Engineer: What surface does this nanobody cover on the target, a muconolactone delta-isomerase from Bacteroidota?

Analyst: One face of a helix, with the neighbouring strands and loops. Every structure and outcome here is computed, not measured.

Engineer: The target sequence is: MKIKHLQFSILFVILLFSNTIFSQSNSNKMEQSGTPKAENRIQAILTLDMENIPSNFQEIIKHEQEVVAKWKAEGILESLFLRQTKNGAVLIFKGVDEEKVKELMVTLPLYKLKKSVEYFSLIKQF

The starting binder, numbered sequentially rather than by an antibody scheme, is: QVQLQESGGGLVQAGESLRLSCAASGGTFGIQAMGWFRQAPGKEREFVASITWNGGSTYAMDFVKGRFTISRDNSKNTLYLQMNSLKPEDTAVYYCAAGRSFLGLLVYDDIDYWGQGTQVTVSS

In silico complex, binder last:
């Protein structure tokens, strides 16, 4: 029996501190041409082959959720969507460029089940 | 709060079939998948099969593929596991589970609701 379902408040507090620290770090630096603007996003559209679920998938998914939670706490993963019509997800990244997103995506435990991944650079309007 | 009640377990001979049922009652807010886990004596609870809340996708482990079929009746809020060609190694307590899904699958640490379990015993 797991006892971790009271973690929502803690994650919210961690995200607030992470955003504050990130914001302070950026304000103390010289302007860097490689730092994405606040409105910039990278969308990753991941399609997975889920026809043959590996025998250790519970361990793989647990590790996947830990990686995603870390990115959320660091403030670089803004949104995660499950795809309704295909096996996979859509991830929206903030504060990192496309090259960094590609590096991050290959570290996902489920990436080895990748059928395809597509990347789009976006400017958030609202 | 969701309550899950399993039924349909019992003692059967190898090669026979059983159908497990899991009736869900109460509010279903936040449920994205339902499924079955099983626990044999001395072992950890292991995933067997799941179905997305809207019934669009099913997933099952290789050790039960072709033998077990998961299904759901939305009009009755009931989850089923049809177990055919049962083997002694299928002997376990079977638990109905519901919770958030990750990519359509139930993850053990994210299960929000568990049933009480129903014993399945398969004799050789």

After S101M and F102H in CDR3, how well does it bind?

Analyst: Probably less well. Ser101 only grazes target Leu82, while Phe102 rests against target Ile61, Glu64, Gln65 and Leu110. The more polar histidine may suit that patch poorly, but the variant has no reliable pose, and the two changes cannot be separated.

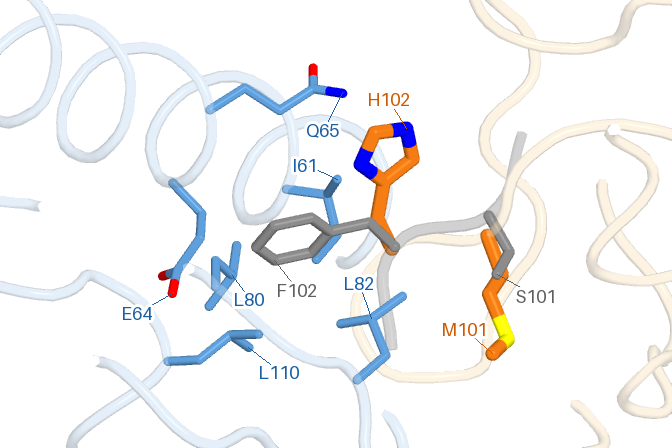
F102H and S101M near target Ile61, Glu64, Gln65 and Leu82, with old side chains gray, new ones orange and target residues blue. Only one of the repeated predictions is pictured each time, with dashes for its possible hydrogen bonds; only those that persist from model to model count as bonds in the text.

Engineer: Does Y108W, also in CDR3, damage the interface?

Analyst: Yes, binding likely suffers. Tyr108 hydrogen-bonds to target Gln58 through its backbone, which tryptophan could also do. The variant yields no dependable pose, so the contacts leave this unexplained.

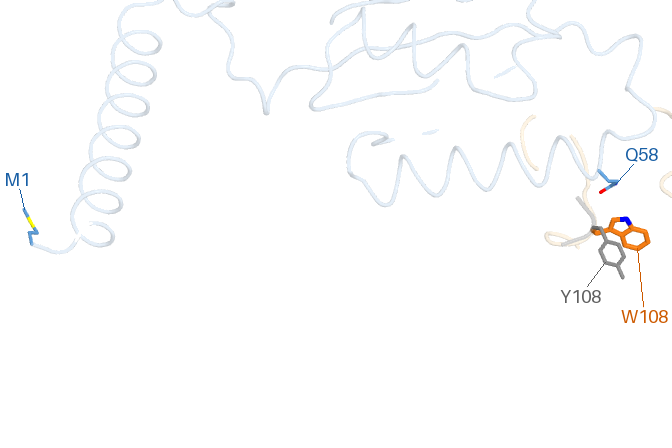
Y108W with target Met1 and Gln58.

Engineer: With L103D in that loop, would the binder hold on more firmly?

Analyst: No, less firmly, by prediction. Leu103 lies against target Leu82 and Gly88, and with aspartate no clear pose emerges. Burying a charge on that nonpolar surface is probably costly.

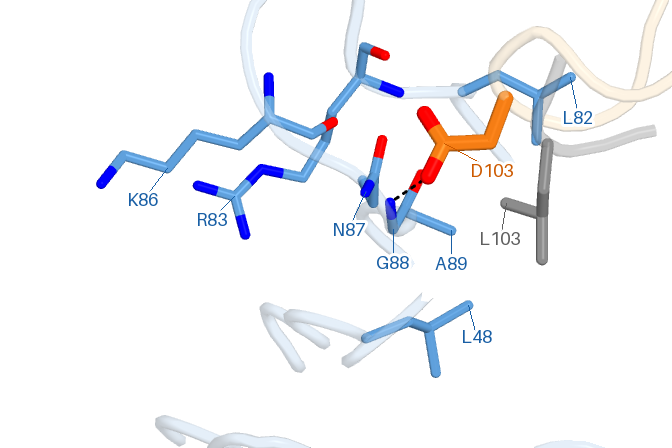
L103D near target Leu82, Asn87 and Gly88.

Engineer: Would S57R and Y59L in CDR2, with Y108E and D110N in CDR3, improve our hit?

Analyst: Yes, a predicted improvement, and this becomes the current lead. Ser57 has no lasting contact, whereas the longer Arg57 lies on target Leu82 and hydrogen-bonds to Asn87 and the backbone of Arg83 and Lys86. Leu59 gives up tyrosine's bond to target Asn87 but touches Phe57 as well as Ile53. Glu108 only brushes target Gln58, and Asn110 keeps the bond to Gln65.

The pose also shifts, bringing Phe102 onto target Val68 and Leu80, and Leu103 onto Leu80. No single change can take the credit.

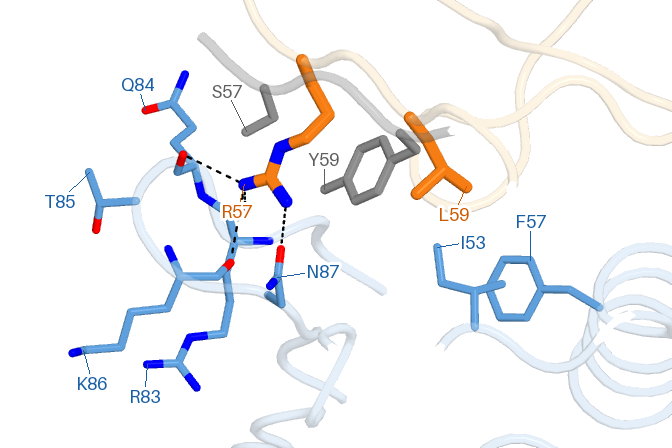
Y59L and S57R with target Ile53, Phe57, Arg83, Lys86 and Asn87.

Engineer: How well does the current lead bind after F102L and G104Y in CDR3?

Analyst: Probably far less well. Phe102 sits against target Glu64, Gln65, Val68 and Leu80, but leucine merely skims Asn87 in a shifted pose. Tyr104 presses on target Leu82, which glycine hardly reaches, while Arg57 loses Leu82 and Leu59 loses target Ile53. Either the missing ring or the added bulk could displace the binder.

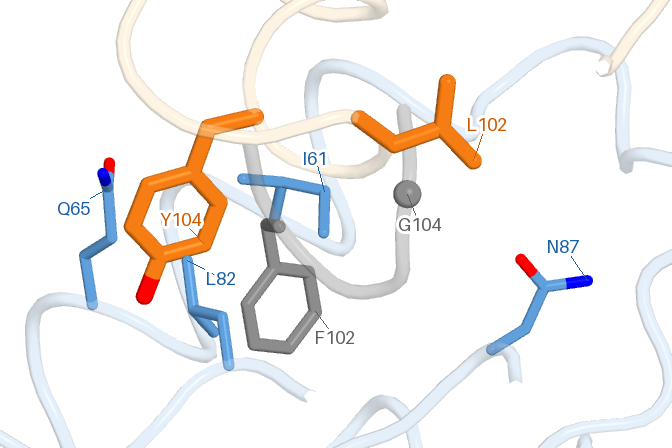
F102L and G104Y near target Ile61, Gln65, Leu82 and Asn87, with the old binder laid onto the new pose.

Engineer: Do R57K and L59F in CDR2, plus V107D and N110T in CDR3, harm the interface?

Analyst: Yes, binding likely suffers badly. Lys57 keeps much of arginine's network, but Phe59 trades target Ile53 and Phe57 for Met50. Asp107 loses valine's packing on target Ile61 and Lys62, and Thr110 loses the hydrogen bond to Gln65. The lost packing is a plausible cause, though no change is isolated.

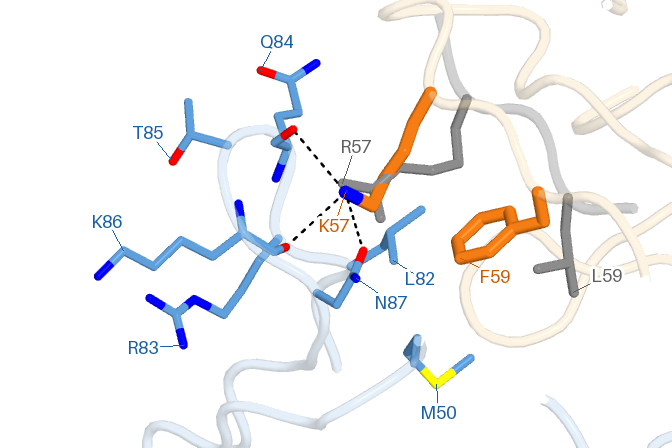
R57K and L59F with target Met50, Leu82, Gln84, Lys86 and Asn87.

Engineer: Would F29S and G30S in CDR1 give a firmer hold?

Analyst: Yes, a firmer one is predicted, and this is now the current lead. Neither position touches the target consistently before or after, so the contacts do not explain the gain.

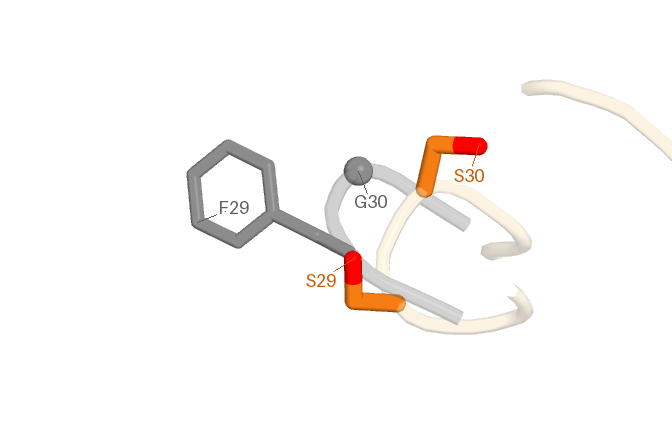
F29S and G30S, with no target residue close enough to draw.

Engineer: Would swapping in the CDR3 variant F102Y, L103M, L105I and L106Y improve our hit?

Analyst: No, a large predicted setback. Tyr102 leaves phenylalanine's patch for target Leu82, and Met103 moves from Leu80 to Ile61. Leu105 touches target Phe57 and Ile61, but Ile105 has no stable contact. Tyr106 covers those two instead, without Leu106's backbone bond to target Gln58. The changes are chemically mild, which suggests that shape matters here as well as hydrophobicity.

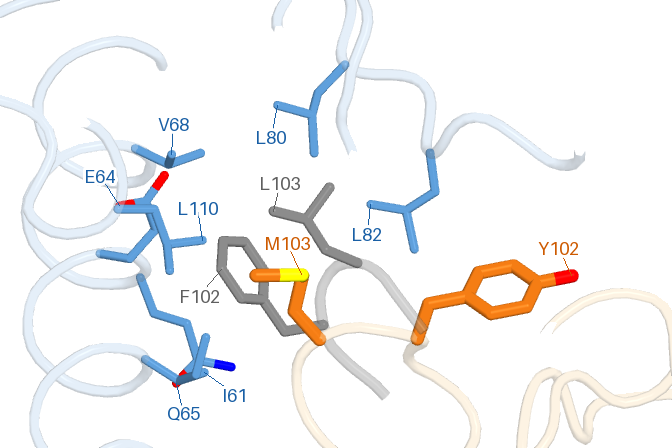
L103M and F102Y near target Ile61, Val68, Leu80 and Leu82.

Engineer: After S101A in CDR3, how well does it bind?

Analyst: Probably about as well as before, so the current lead stays. Neither serine nor alanine makes a persistent contact. Arg57 loses its bond to the backbone of target Lys86, at no evident cost.

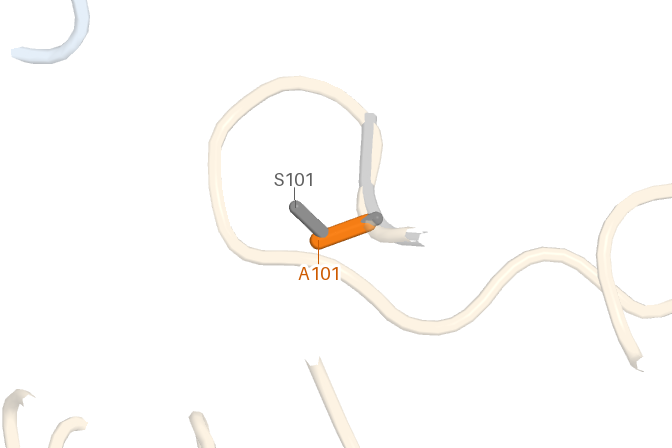
S101A, with no target residue near enough to show.

Engineer: Do R57L in CDR2 and L103Q in CDR3 damage the interface?

Analyst: Yes, binding likely suffers greatly. Leu57 lies along target Gln84, Thr85 and Lys86, but its side chain cannot make arginine's hydrogen bonds. Gln103 retains leucine's contact with target Leu80, adds Ala89 and hydrogen-bonds to Glu64. That bond may not repay burying a polar group, although either change could be responsible.

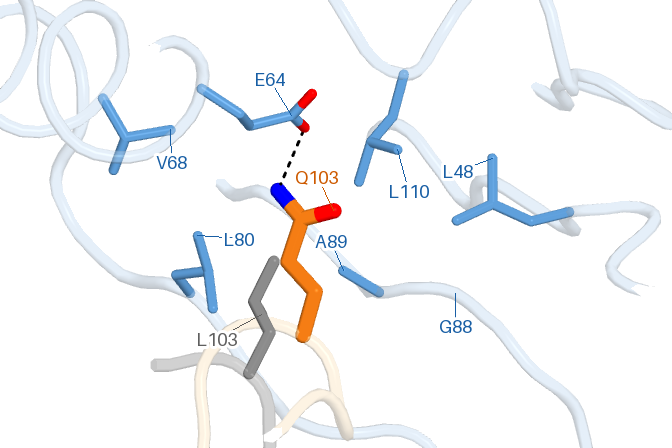
L103Q with target Glu64, Leu80 and Ala89.

Engineer: Would Q32Y in CDR1 and D109S in CDR3 tighten the grip?

Analyst: No, a looser grip is expected. Position 32 makes no regular contact either way. Asp109 forms a salt bridge with target Lys62, while the uncharged serine scarcely reaches Lys62 and Gln65. The lost charge pair is the likelier cause, though it is not tested alone.

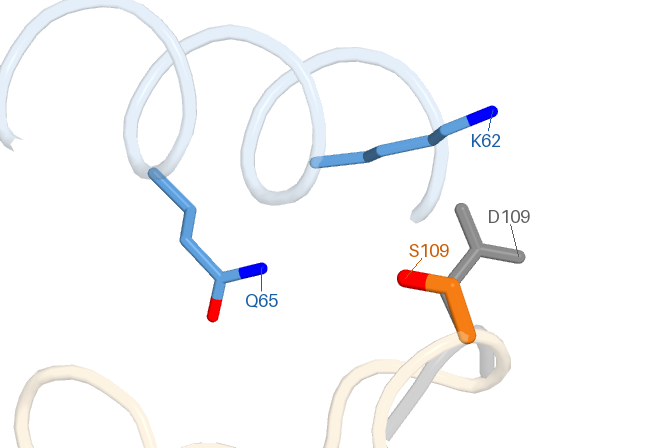
D109S with target Lys62 and Gln65.

Engineer: Would F102T by itself improve our hit?

Analyst: No, the prediction is a major setback. Phenylalanine spans target Glu64, Gln65, Val68 and Leu80, and with threonine the binder finds no convincing pose. A small polar side chain presumably cannot fill that space.

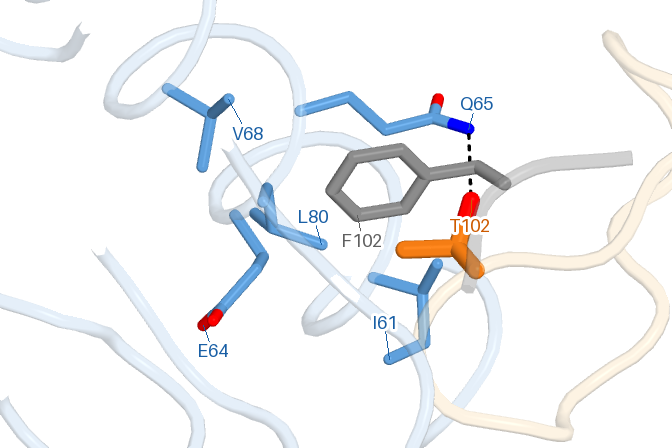
F102T near target Glu64, Gln65, Val68 and Leu80.

Engineer: After F102Y and G104K, how well does it bind?

Analyst: Probably much less well. Tyrosine adds a hydroxyl to the ring that sits by target Val68 and Leu80, and lysine puts a long charged chain where glycine just brushes target Leu82. Either might disturb the fit, but there is no trustworthy pose to show which.

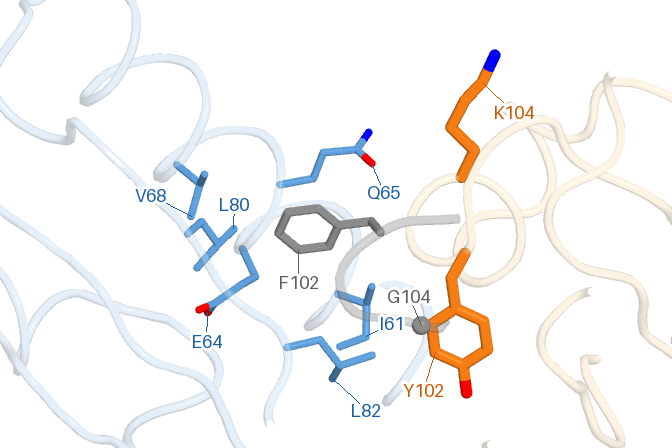
F102Y and G104K near target Val68, Leu80 and Leu82, with the variant laid onto the earlier design's pose.

Engineer: Does L59F in CDR2, with F102W, L106I and V107F in CDR3, hurt the interface?

Analyst: Yes, binding likely suffers severely. Trp102 keeps phenylalanine's contacts and adds target Ile61. Phe59 keeps target Ile53 but exchanges Phe57 for Met50 and Asn87, and Phe107 keeps target Ile61 but trades Lys62 for Gln65. Ile106 loses the backbone bond to target Gln58. The bonds from binder Asp62 to target Ile53 and from Asn110 to target Gln65 also go. The larger rings may together prevent close seating.

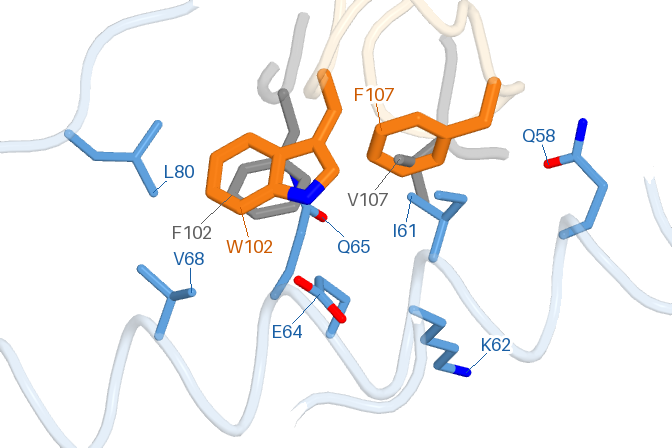
F102W and V107F with target Ile61, Lys62, Gln65, Val68 and Leu80.

Engineer: With L105V in CDR3, would the binder hold on more firmly?

Analyst: Yes, far more firmly, by prediction, making this the current lead. Leu105 touches target Phe57 and Ile61. Valine keeps only Phe57, and binder Phe102 picks up Ile61, while Arg57 loses its bonds to target Lys86 and Asn87. The shorter side chain may let the ring settle in, though the contacts only partly explain so large a gain.

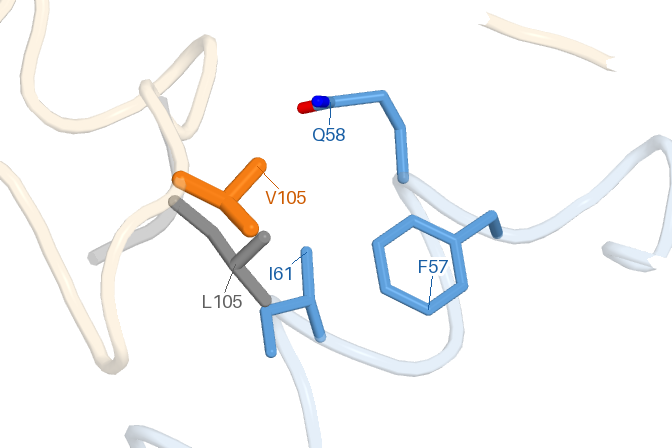
L105V with target Phe57, Gln58 and Ile61.

Engineer: Which design is best overall?

Analyst: That one, carrying F29S, G30S, S57R, Y59L, L105V, Y108E and D110N. Its interface is modelled with confidence, and it is predicted to bind far better than the start.

Its sequence is: QVQLQESGGGLVQAGESLRLSCAASGGTSSIQAMGWFRQAPGKEREFVASITWNGGRTLAMDFVKGRFTISRDNSKNTLYLQMNSLKPEDTAVYYCAAGRSFLGVLVEDNIDYWGQGTQVTVSS

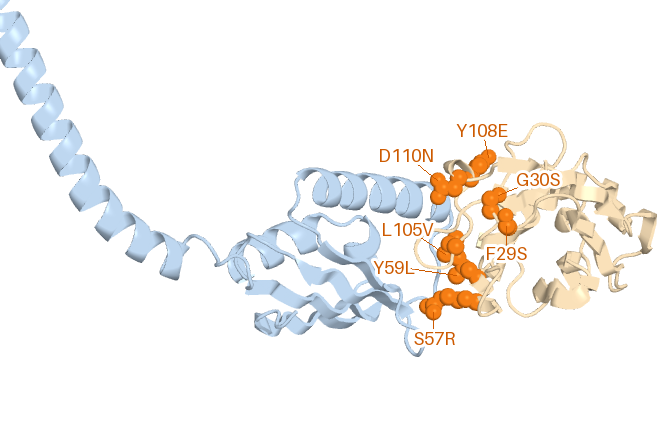
The final complex, with the target pale blue, the binder pale orange and side chains that differ from the start as orange spheres.

Engineer: So what does this target want from a binder?

Analyst: The predictions favor a closely fitted hydrophobic CDR3: Phe102 against target Ile61, Glu64, Gln65, Val68 and Leu80, Leu103 on Leu80, a compact Val105 on Phe57, and Val107 on Ile61 and Lys62. Around that core, they favor an acidic Asp109 opposite target Lys62, Asn110 bonding to Gln65, and the backbone of binder residues 106 and 108 bonding to Gln58.

In CDR2, they favor Arg57 reaching target Leu82 and the backbone of Arg83, and Leu59 on target Ile53 and Phe57. Framework residues Phe47, Met61, Asp62 and Lys65 cover the target stretch from Glu51 to Gln58.

The clearest things to avoid, each tested alone, are threonine at binder position 102, aspartate at 103 and tryptophan at 108. Every other replacement of Phe102, bulk at 104, phenylalanine at 59 and loss of the charge at 109 also fare poorly in the predictions, but only alongside other changes.